Biochemist: An arginine stands at one end of a hydrophobic stretch on the target, a hemerythrin-like domain-containing protein from Sphingomonas. Here are the target and a 65-residue helical minibinder.

Target: MPQTLEAYHAEIEAMIVEGEGVVAARDPATAKHLKRRVADSMLLVASYQLFVHRQVFAPLLGQADPALRARVNEVKVECIALTEDLRFNVKDFLADETPLDWDLTAAKMAWFNGRLKKHIADVRQLMSPDLSDKQHAALIARRTGAVGPVAA

Starting binder: MSREEAAAFFKTVIRLAFSDDDDDGDEEDEDYRYSLFEKTVKVSKEDPELYELFKNTFLEYWLNN

Computed backbone of the complex, before any changes:
């Protein structure tokens, strides 16, 4: 399990590259492995959702800045929508027992991966130096996994 | 621990992490649920059979909720 925002983003970006490579190869022998890869990807994405809600969105929403709160809520809504779209698409994909439609799979994967890359960029912007010093310091502490004075 | 006991534990951990029933829950309780989920995944990865069981348990829960 990744423990920092950057570690999560690195794993997700690797997942994207690997998944697109498997589909691009169009090897019928890998179709079974593709279903397993897609299933494993759901755990990573769901874990990412838990992480960003706890370590990014919640701390930022605790701030008093109304403009920042509105932006954080927009990104949070997209995170939820992305996760739900993944769930529905994967459910359909895994339930489909017909031979793999490589063109359709590649198109759906590209669509979802594009949304996911944009979402990652949006989360990174919330962590940008354009935030107030207090907000920025709190986010930095969470990104490093620091447990200093807040250890219980 | 039997496979059945491990699967039941995994389901509980997953349900606690992803349940929507706690709208205004205690922050410490939310930290506990997240920490338990994170630790459970980490430990399960040390045994390929346990990790496979965890992934399958997660998939079944998540696709049906």
């Amino acid at each position: 399990m990744p423990q920092t925002l950057e570690a999560y983003h690195a794993e997700i970006e690797a997942m994207i590259v690997e998944g697109e490579g498997v589909v691009a190869a169009r090897d019928p022998a890998t179709a079974k492995h593709l279903k397993r890869r897609v299933a494993d990807s759901m755990l990573l994405v769901a874990s990412y959702q838990l992480f960003v809600h706890r370590q990014v969105f919640a701390p930022l929403l605790g701030q008093a800045d109304p403009a920042l709160r509105a932006r954080v809520n927009e990104v949070k809504v997209e995170c939820i929508a992305l996760t739900e779209d993944l769930r529905f698409n994967v459910k359909d994909f895994l339930a489909d027992e017909t031979p793999l439609d490589w063109d359709l799979t590649a198109a759906k994967m590209a669509w979802f991966n594009g949304r996911l890359k944009k979402h990652i960029a949006d989360v990174r912007q919330l962590m940008s130096p354009d935030l107030s010093d207090k907000q920025h310091a709190a986010l930095i502490a969470r990104r490093t996994g620091a447990v200093g004075p807040v250890a219980a | 621990m039997s496979r059945e006991e491990a699967a039941a534990f995994f389901k509980t951990v997953i349900r606690l992490a992803f349940s929507d029933d706690d709208d205004d829950g205690d922050e410490e309780d939310e930290d506990y649920r997240y920490s338990l989920f994170e630790k459970t995944v980490k430990v399960s990865k040390e045994d390929p059979e346990l990790y496979e069981l965890f992934k399958n348990t997660f998939l079944e829960y998540w696709l049906n909720n």

Structural biologist: That arginine is the target's Arg54, and the binder meets the site mainly with its second and third helices. All structures and binding outcomes here are computed, not measured.

Biochemist: Start with the binder's tyrosine 34 to aspartate.

Structural biologist: Tyr34, on the second helix, rests against the target's Leu50, Phe51 and Arg54. The mutation is predicted to impair binding. Aspartate loses Phe51, and the binder's Asp31 loses its salt bridge to Arg54. A short, charged side chain probably covers this greasy patch poorly.

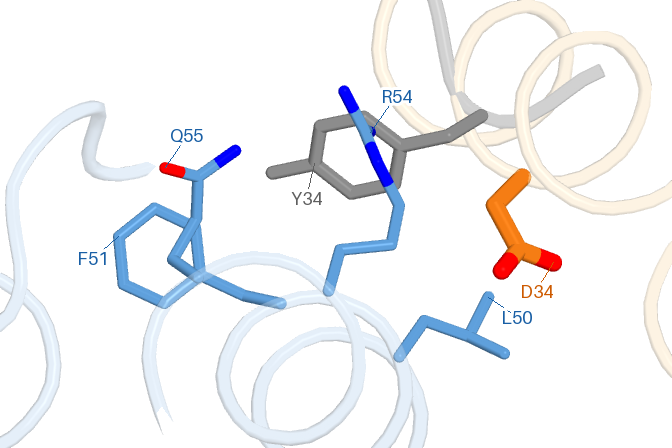
Tyrosine 34 to aspartate near the target's Leu50, Phe51 and Arg54, with the old side chain gray, the new orange and the target's residues blue. Only one of the repeated predictions is pictured each time, with dashes for its possible hydrogen bonds; the description keeps to bonds found in a majority of the models.

Biochemist: What about tyrosine 34 to lysine, with phenylalanines 54 and 58 both to tryptophan?

Structural biologist: Besides Tyr34, this alters two third-helix rings: Phe54 touches the target's Leu43, and Phe58 its Met42, Leu43 and Ala46. The variant is predicted to impair binding severely. No reliable docked arrangement emerges, and the blame cannot be divided among the mutations.

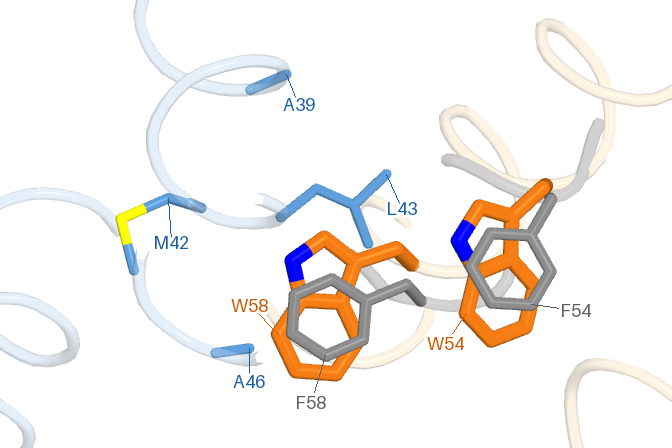
Phenylalanines 54 and 58 to tryptophan, near the target's Met42, Leu43 and Ala46.

Biochemist: Lysine 55 to glutamate?

Structural biologist: Lys55 forms a salt bridge with the target's Asp40, though it also lies near the positive Arg36. Reversing its charge is predicted to impair binding. Glutamate touches the target's Ala39 but sits close to Asp40, likely trading attraction for repulsion.

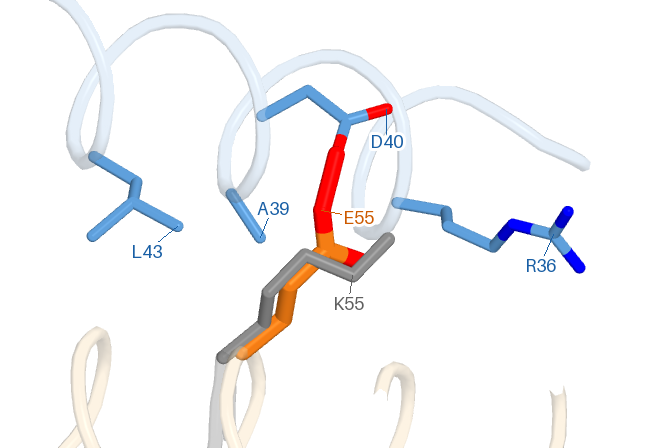
Lysine 55 to glutamate, near the target's Arg36, Ala39 and Asp40.

Biochemist: And leucine 63 to tyrosine?

Structural biologist: Leu63, late in the third helix, lies against the target's Lys91 and Leu94, with a backbone hydrogen bond to Lys91. Tyrosine is predicted to impair binding sharply. The binder's placement becomes uncertain, so contacts offer no explanation; perhaps the hydroxyl is hard to accommodate.

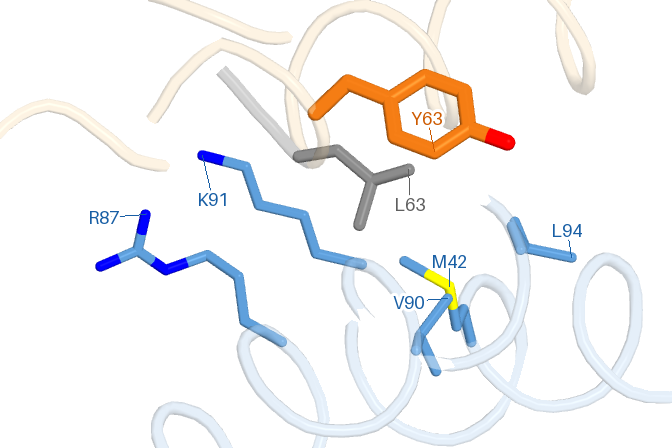
Leucine 63 to tyrosine, near the target's Met42, Lys91 and Leu94.

Biochemist: How does glutamate 52 to arginine fare?

Structural biologist: Glu52 pairs with the target's Arg36, and replacing it is predicted to impair binding. The new arginine finds no stable partner, and the binder's Asn56 also loses its hydrogen bond to Arg36. That target residue seems to prefer an acidic neighbor.

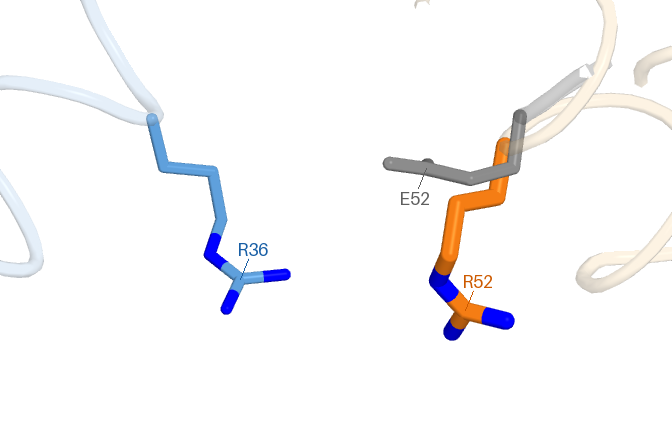
Glutamate 52 to arginine, near the target's Arg36.

Biochemist: Lysine 45 to leucine?

Structural biologist: Lys45, on the second helix, only grazes the target's Met1. Leucine is predicted to impair binding. It is just as marginal there, and the distant bridge from the binder's Asp31 to the target's Arg54 disappears. The local contacts do not explain this.

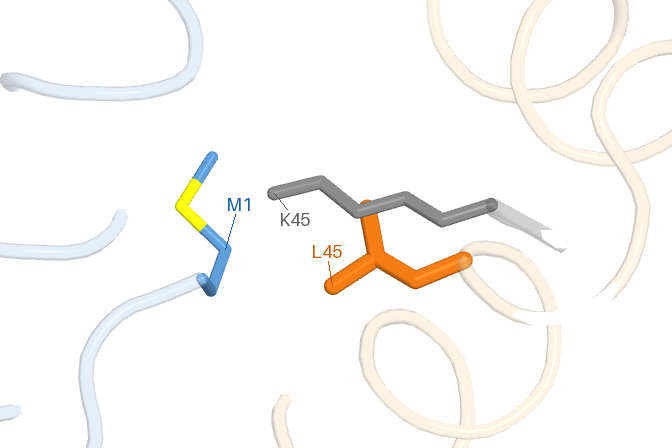
Lysine 45 to leucine, near the target's Met1.

Biochemist: Take tyrosine 34 to arginine, lysine 45 to threonine and leucine 59 to glutamate together.

Structural biologist: Tyr34 covers the patch around the target's Phe51, Lys45 brushes Met1, and Leu59 touches Ala39, Met42 and Leu94. The combination is predicted to impair binding. Arg34 swaps the target's Phe51 for His53, Thr45 stays peripheral, and Glu59 retains only Leu94. Lost hydrophobic contact is a plausible cause, though no mutation is isolated.

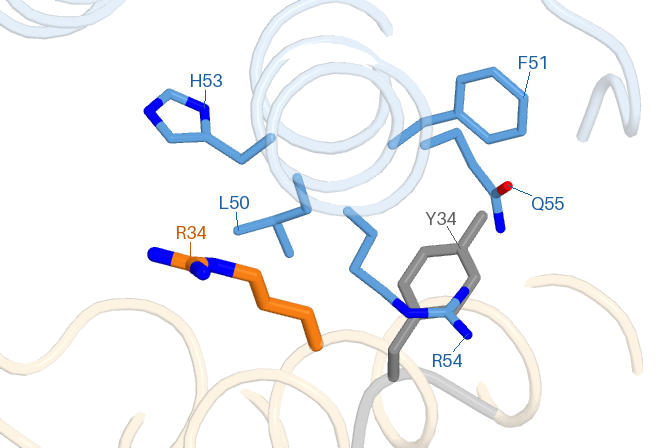
Tyrosine 34 to arginine, near the target's Leu50, Phe51, His53 and Arg54.

Biochemist: What happens with phenylalanine 54 to proline?

Structural biologist: This removes a ring lying on the target's Leu43 and is predicted to impair binding greatly. The complex has no dependable model. Proline probably both sacrifices the packing and distorts the third helix.

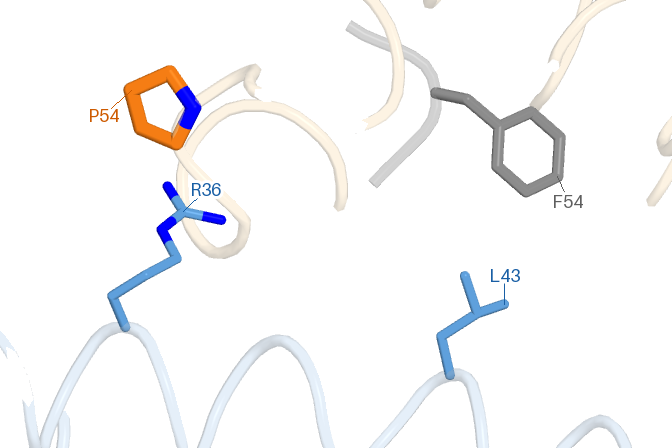
Phenylalanine 54 to proline, laid onto the parent's pose near the target's Arg36 and Leu43.

Biochemist: Phenylalanine 58 to tyrosine?

Structural biologist: Phe58 nestles among the target's Met42, Leu43 and Ala46. Adding a hydroxyl is predicted to impair binding drastically, leaving no convincing binding mode. I infer a snug, nonpolar spot, which would also fit the earlier variant containing tryptophan here.

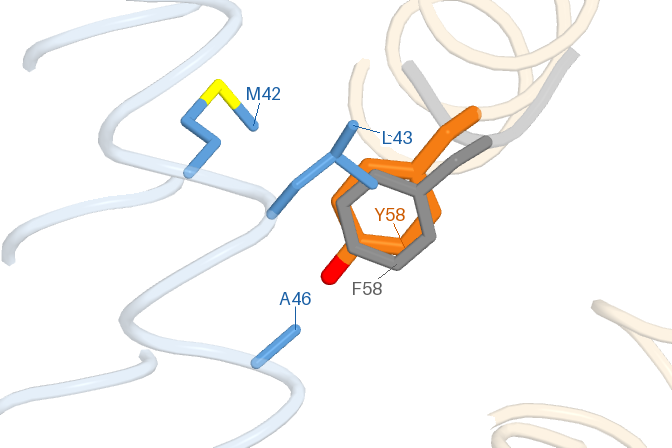
Phenylalanine 58 to tyrosine, near the target's Met42, Leu43 and Ala46.

Biochemist: And phenylalanine 54 to glutamate?

Structural biologist: Again the ring against the target's Leu43 goes, and again the change is predicted to impair binding severely, with no trustworthy placement. Glutamate suits helices, so proline's backbone effect is unlikely to be the whole story. Phenylalanine's own fit probably matters.

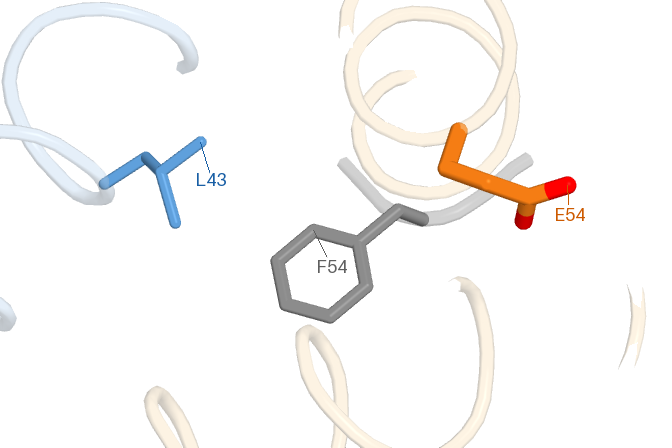
Phenylalanine 54 to glutamate, near the target's Leu43.

Biochemist: Leucine 59 to tryptophan?

Structural biologist: Leu59 contacts the target's Ala39, Met42 and Leu94. The larger residue is predicted to impair binding. It keeps those partners and adds Val90, but the binder's Asn56 loses its hydrogen bond to the target's Arg36. The bulk may nudge the helix aside.

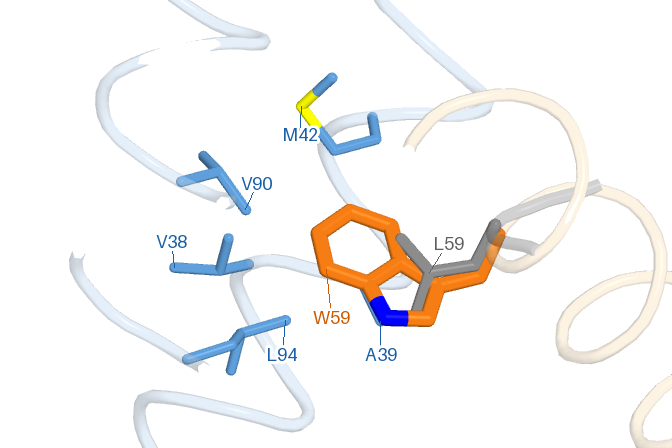
Leucine 59 to tryptophan, near the target's Ala39, Met42, Val90 and Leu94.

Biochemist: What about tyrosine 34 to serine?

Structural biologist: Taking the ring off the target's Leu50, Phe51 and Arg54 this way is predicted to impair binding. Serine scarcely reaches Leu50, and the binder's Glu52 and Asn56 both let go of the target's Arg36. The ring may help seat the whole binder.

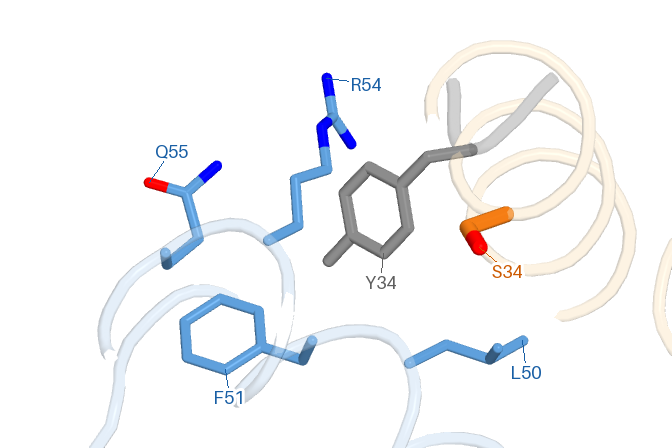
Tyrosine 34 to serine, near the target's Leu50, Phe51 and Arg54.

Biochemist: Glutamate 30 to lysine?

Structural biologist: Glu30, on the second helix, makes only glancing contact with the target's Arg54. Lysine is predicted to improve binding, and this variant becomes the parent sequence. Lys30 lies against Arg54, while the binder's Leu59 and Trp62 lose the target's Leu94 and Leu86, respectively. Given the like charges, the reason is unclear; lysine may offer packing, or ease repulsion within a very acidic stretch of the binder.

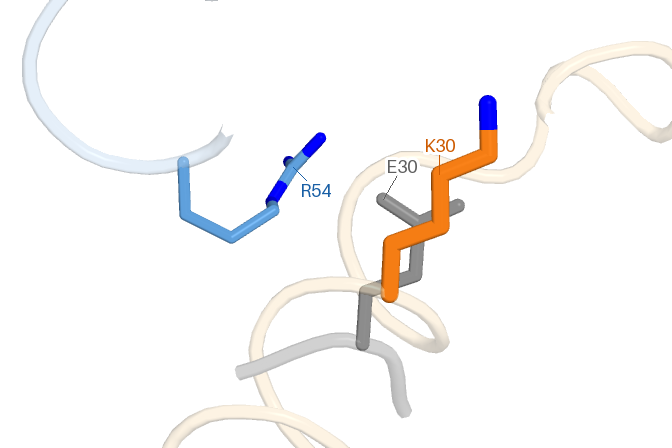
Glutamate 30 to lysine, near the target's Arg54.

Biochemist: On that parent, tyrosine 34 to alanine?

Structural biologist: Tyr34 still spans the target's Leu50, Phe51 and Arg54. Alanine is predicted to impair binding heavily, and it merely brushes Arg54. The replacements modelled here all lack the ring, which is likely what this patch needs.

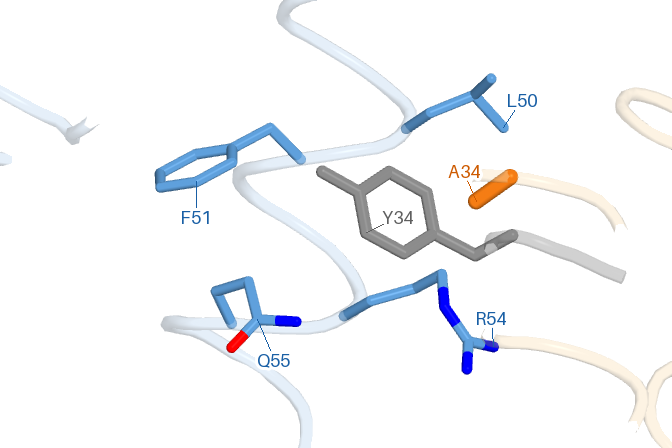
Tyrosine 34 to alanine, near the target's Leu50, Phe51 and Arg54.

Biochemist: Leucine 63 to phenylalanine?

Structural biologist: In this parent, Leu63 touches the target's Lys91 and hydrogen-bonds to it through the backbone. The mutation is predicted to improve binding and joins the parent sequence. Phe63 keeps that bond and spreads over the target's Met42, Arg87, Val90, Lys91 and Leu94, while the binder's Trp62 gains a backbone hydrogen bond to Arg87. A ring apparently fills this hollow better. That points to the hydroxyl as tyrosine's problem, although the parents differ.

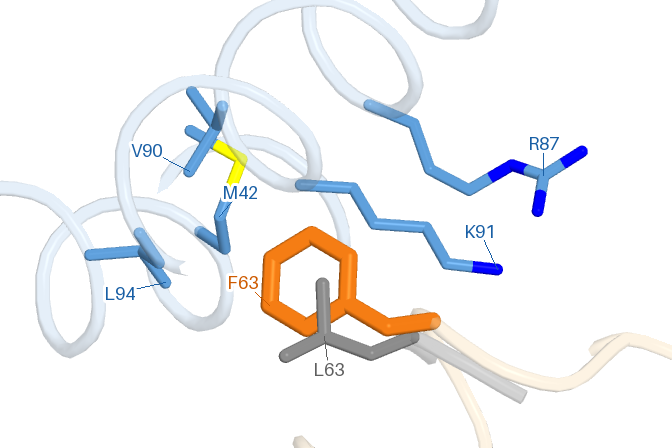
Leucine 63 to phenylalanine, near the target's Met42, Arg87, Val90, Lys91 and Leu94.

Biochemist: Glutamate 4 to lysine?

Structural biologist: Glu4, on the first helix, has no lasting contact with the target. The mutation is predicted to leave binding essentially unchanged and is not kept. Lysine finds no partner either, so charge here probably matters little.

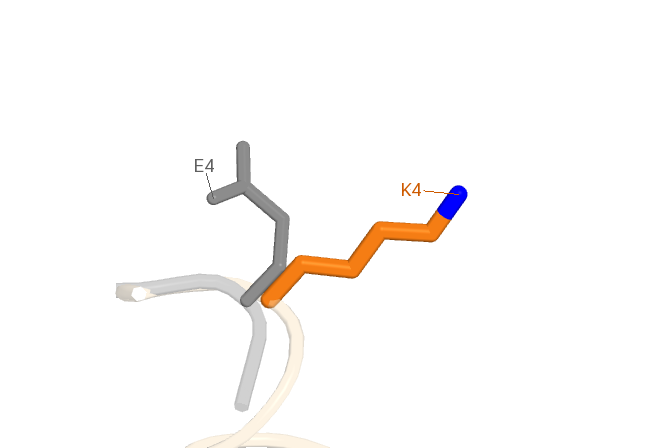
Glutamate 4 to lysine, with no target residue close enough to be drawn.

Biochemist: Phenylalanine 18 to leucine?

Structural biologist: Phe18 reaches from the first helix to the target's Ala46 and Leu50. Leucine is predicted to impair binding. It holds only Leu50, and the binder's Phe58 loses the target's Met42, although Lys55 picks up Leu43. Leucine is probably too small to span the gap.

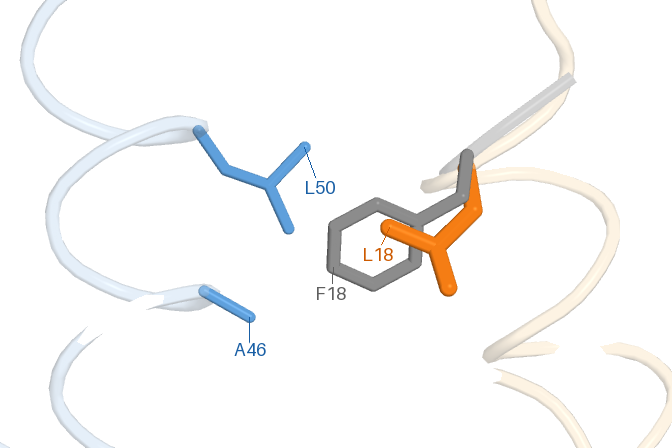
Phenylalanine 18 to leucine, near the target's Ala46 and Leu50.

Biochemist: And aspartate 21 to leucine, phenylalanine 37 to tyrosine and serine 44 to alanine together?

Structural biologist: Asp21 and Ser44 have no consistent target contacts, while Phe37, on the second helix, lies on the target's Ser47 and Leu50. Together the mutations are predicted to improve binding, and all are kept. Leu21 meets the target's Gln49 and His53, Tyr37 hydrogen-bonds to Ser47 while staying on Leu50, and Ala44 remains out of contact. Added packing and a satisfied hydroxyl could both help, but no single mutation can take the credit.

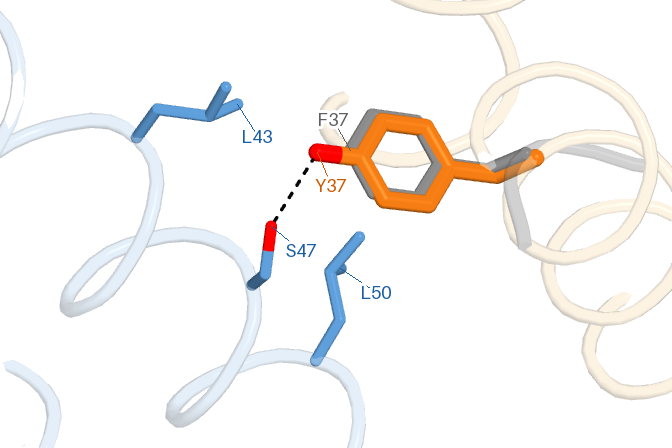
Phenylalanine 37 to tyrosine, near the target's Ser47 and Leu50.

Biochemist: Which design is best overall?

Structural biologist: That last variant, carrying Leu21, Lys30, Tyr37, Ala44 and Phe63. It is predicted to bind far better than the starting design, with a confidently modelled interface.

Final binder: MSREEAAAFFKTVIRLAFSDLDDDGDEEDKDYRYSLYEKTVKVAKEDPELYELFKNTFLEYWFNN

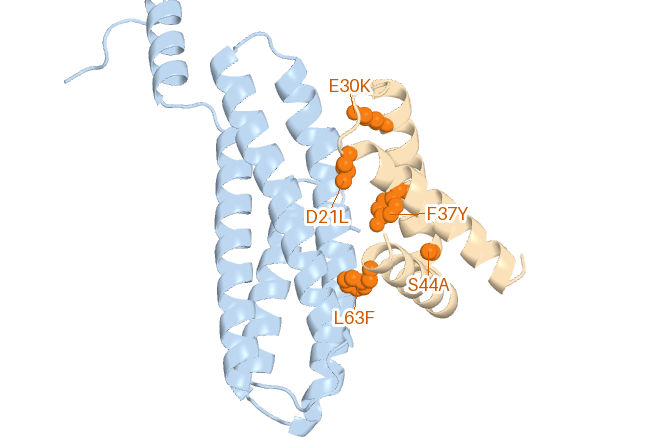
The final complex, with the target pale blue, the binder pale orange and side chains that differ from the start as orange spheres.

Biochemist: So what does this target want from a binder?

Structural biologist: The predictions favor well-fitted aromatic rings along its hydrophobic stretch. That means Tyr34 over the target's Leu50, Phe51 and Arg54, Phe18 across Ala46 and Leu50, Phe54 and Phe58 around Leu43, and Phe63 by Val90 and Leu94. The binder's Trp62 also sits against the target's Met42 and Arg87, though no variant tests it.

At the edges, they favor an acid at binder position 52 for the target's Arg36, a base at 55 for Asp40, and lysine over glutamate at 30. Leu21 and Tyr37 are supported only as a group with Ala44.

They disfavor small or charged residues at binder position 34, a smaller side chain at 18, proline or glutamate at 54, leucine at 45, tryptophan at 59, and a hydroxyl on the ring at 58 or 63.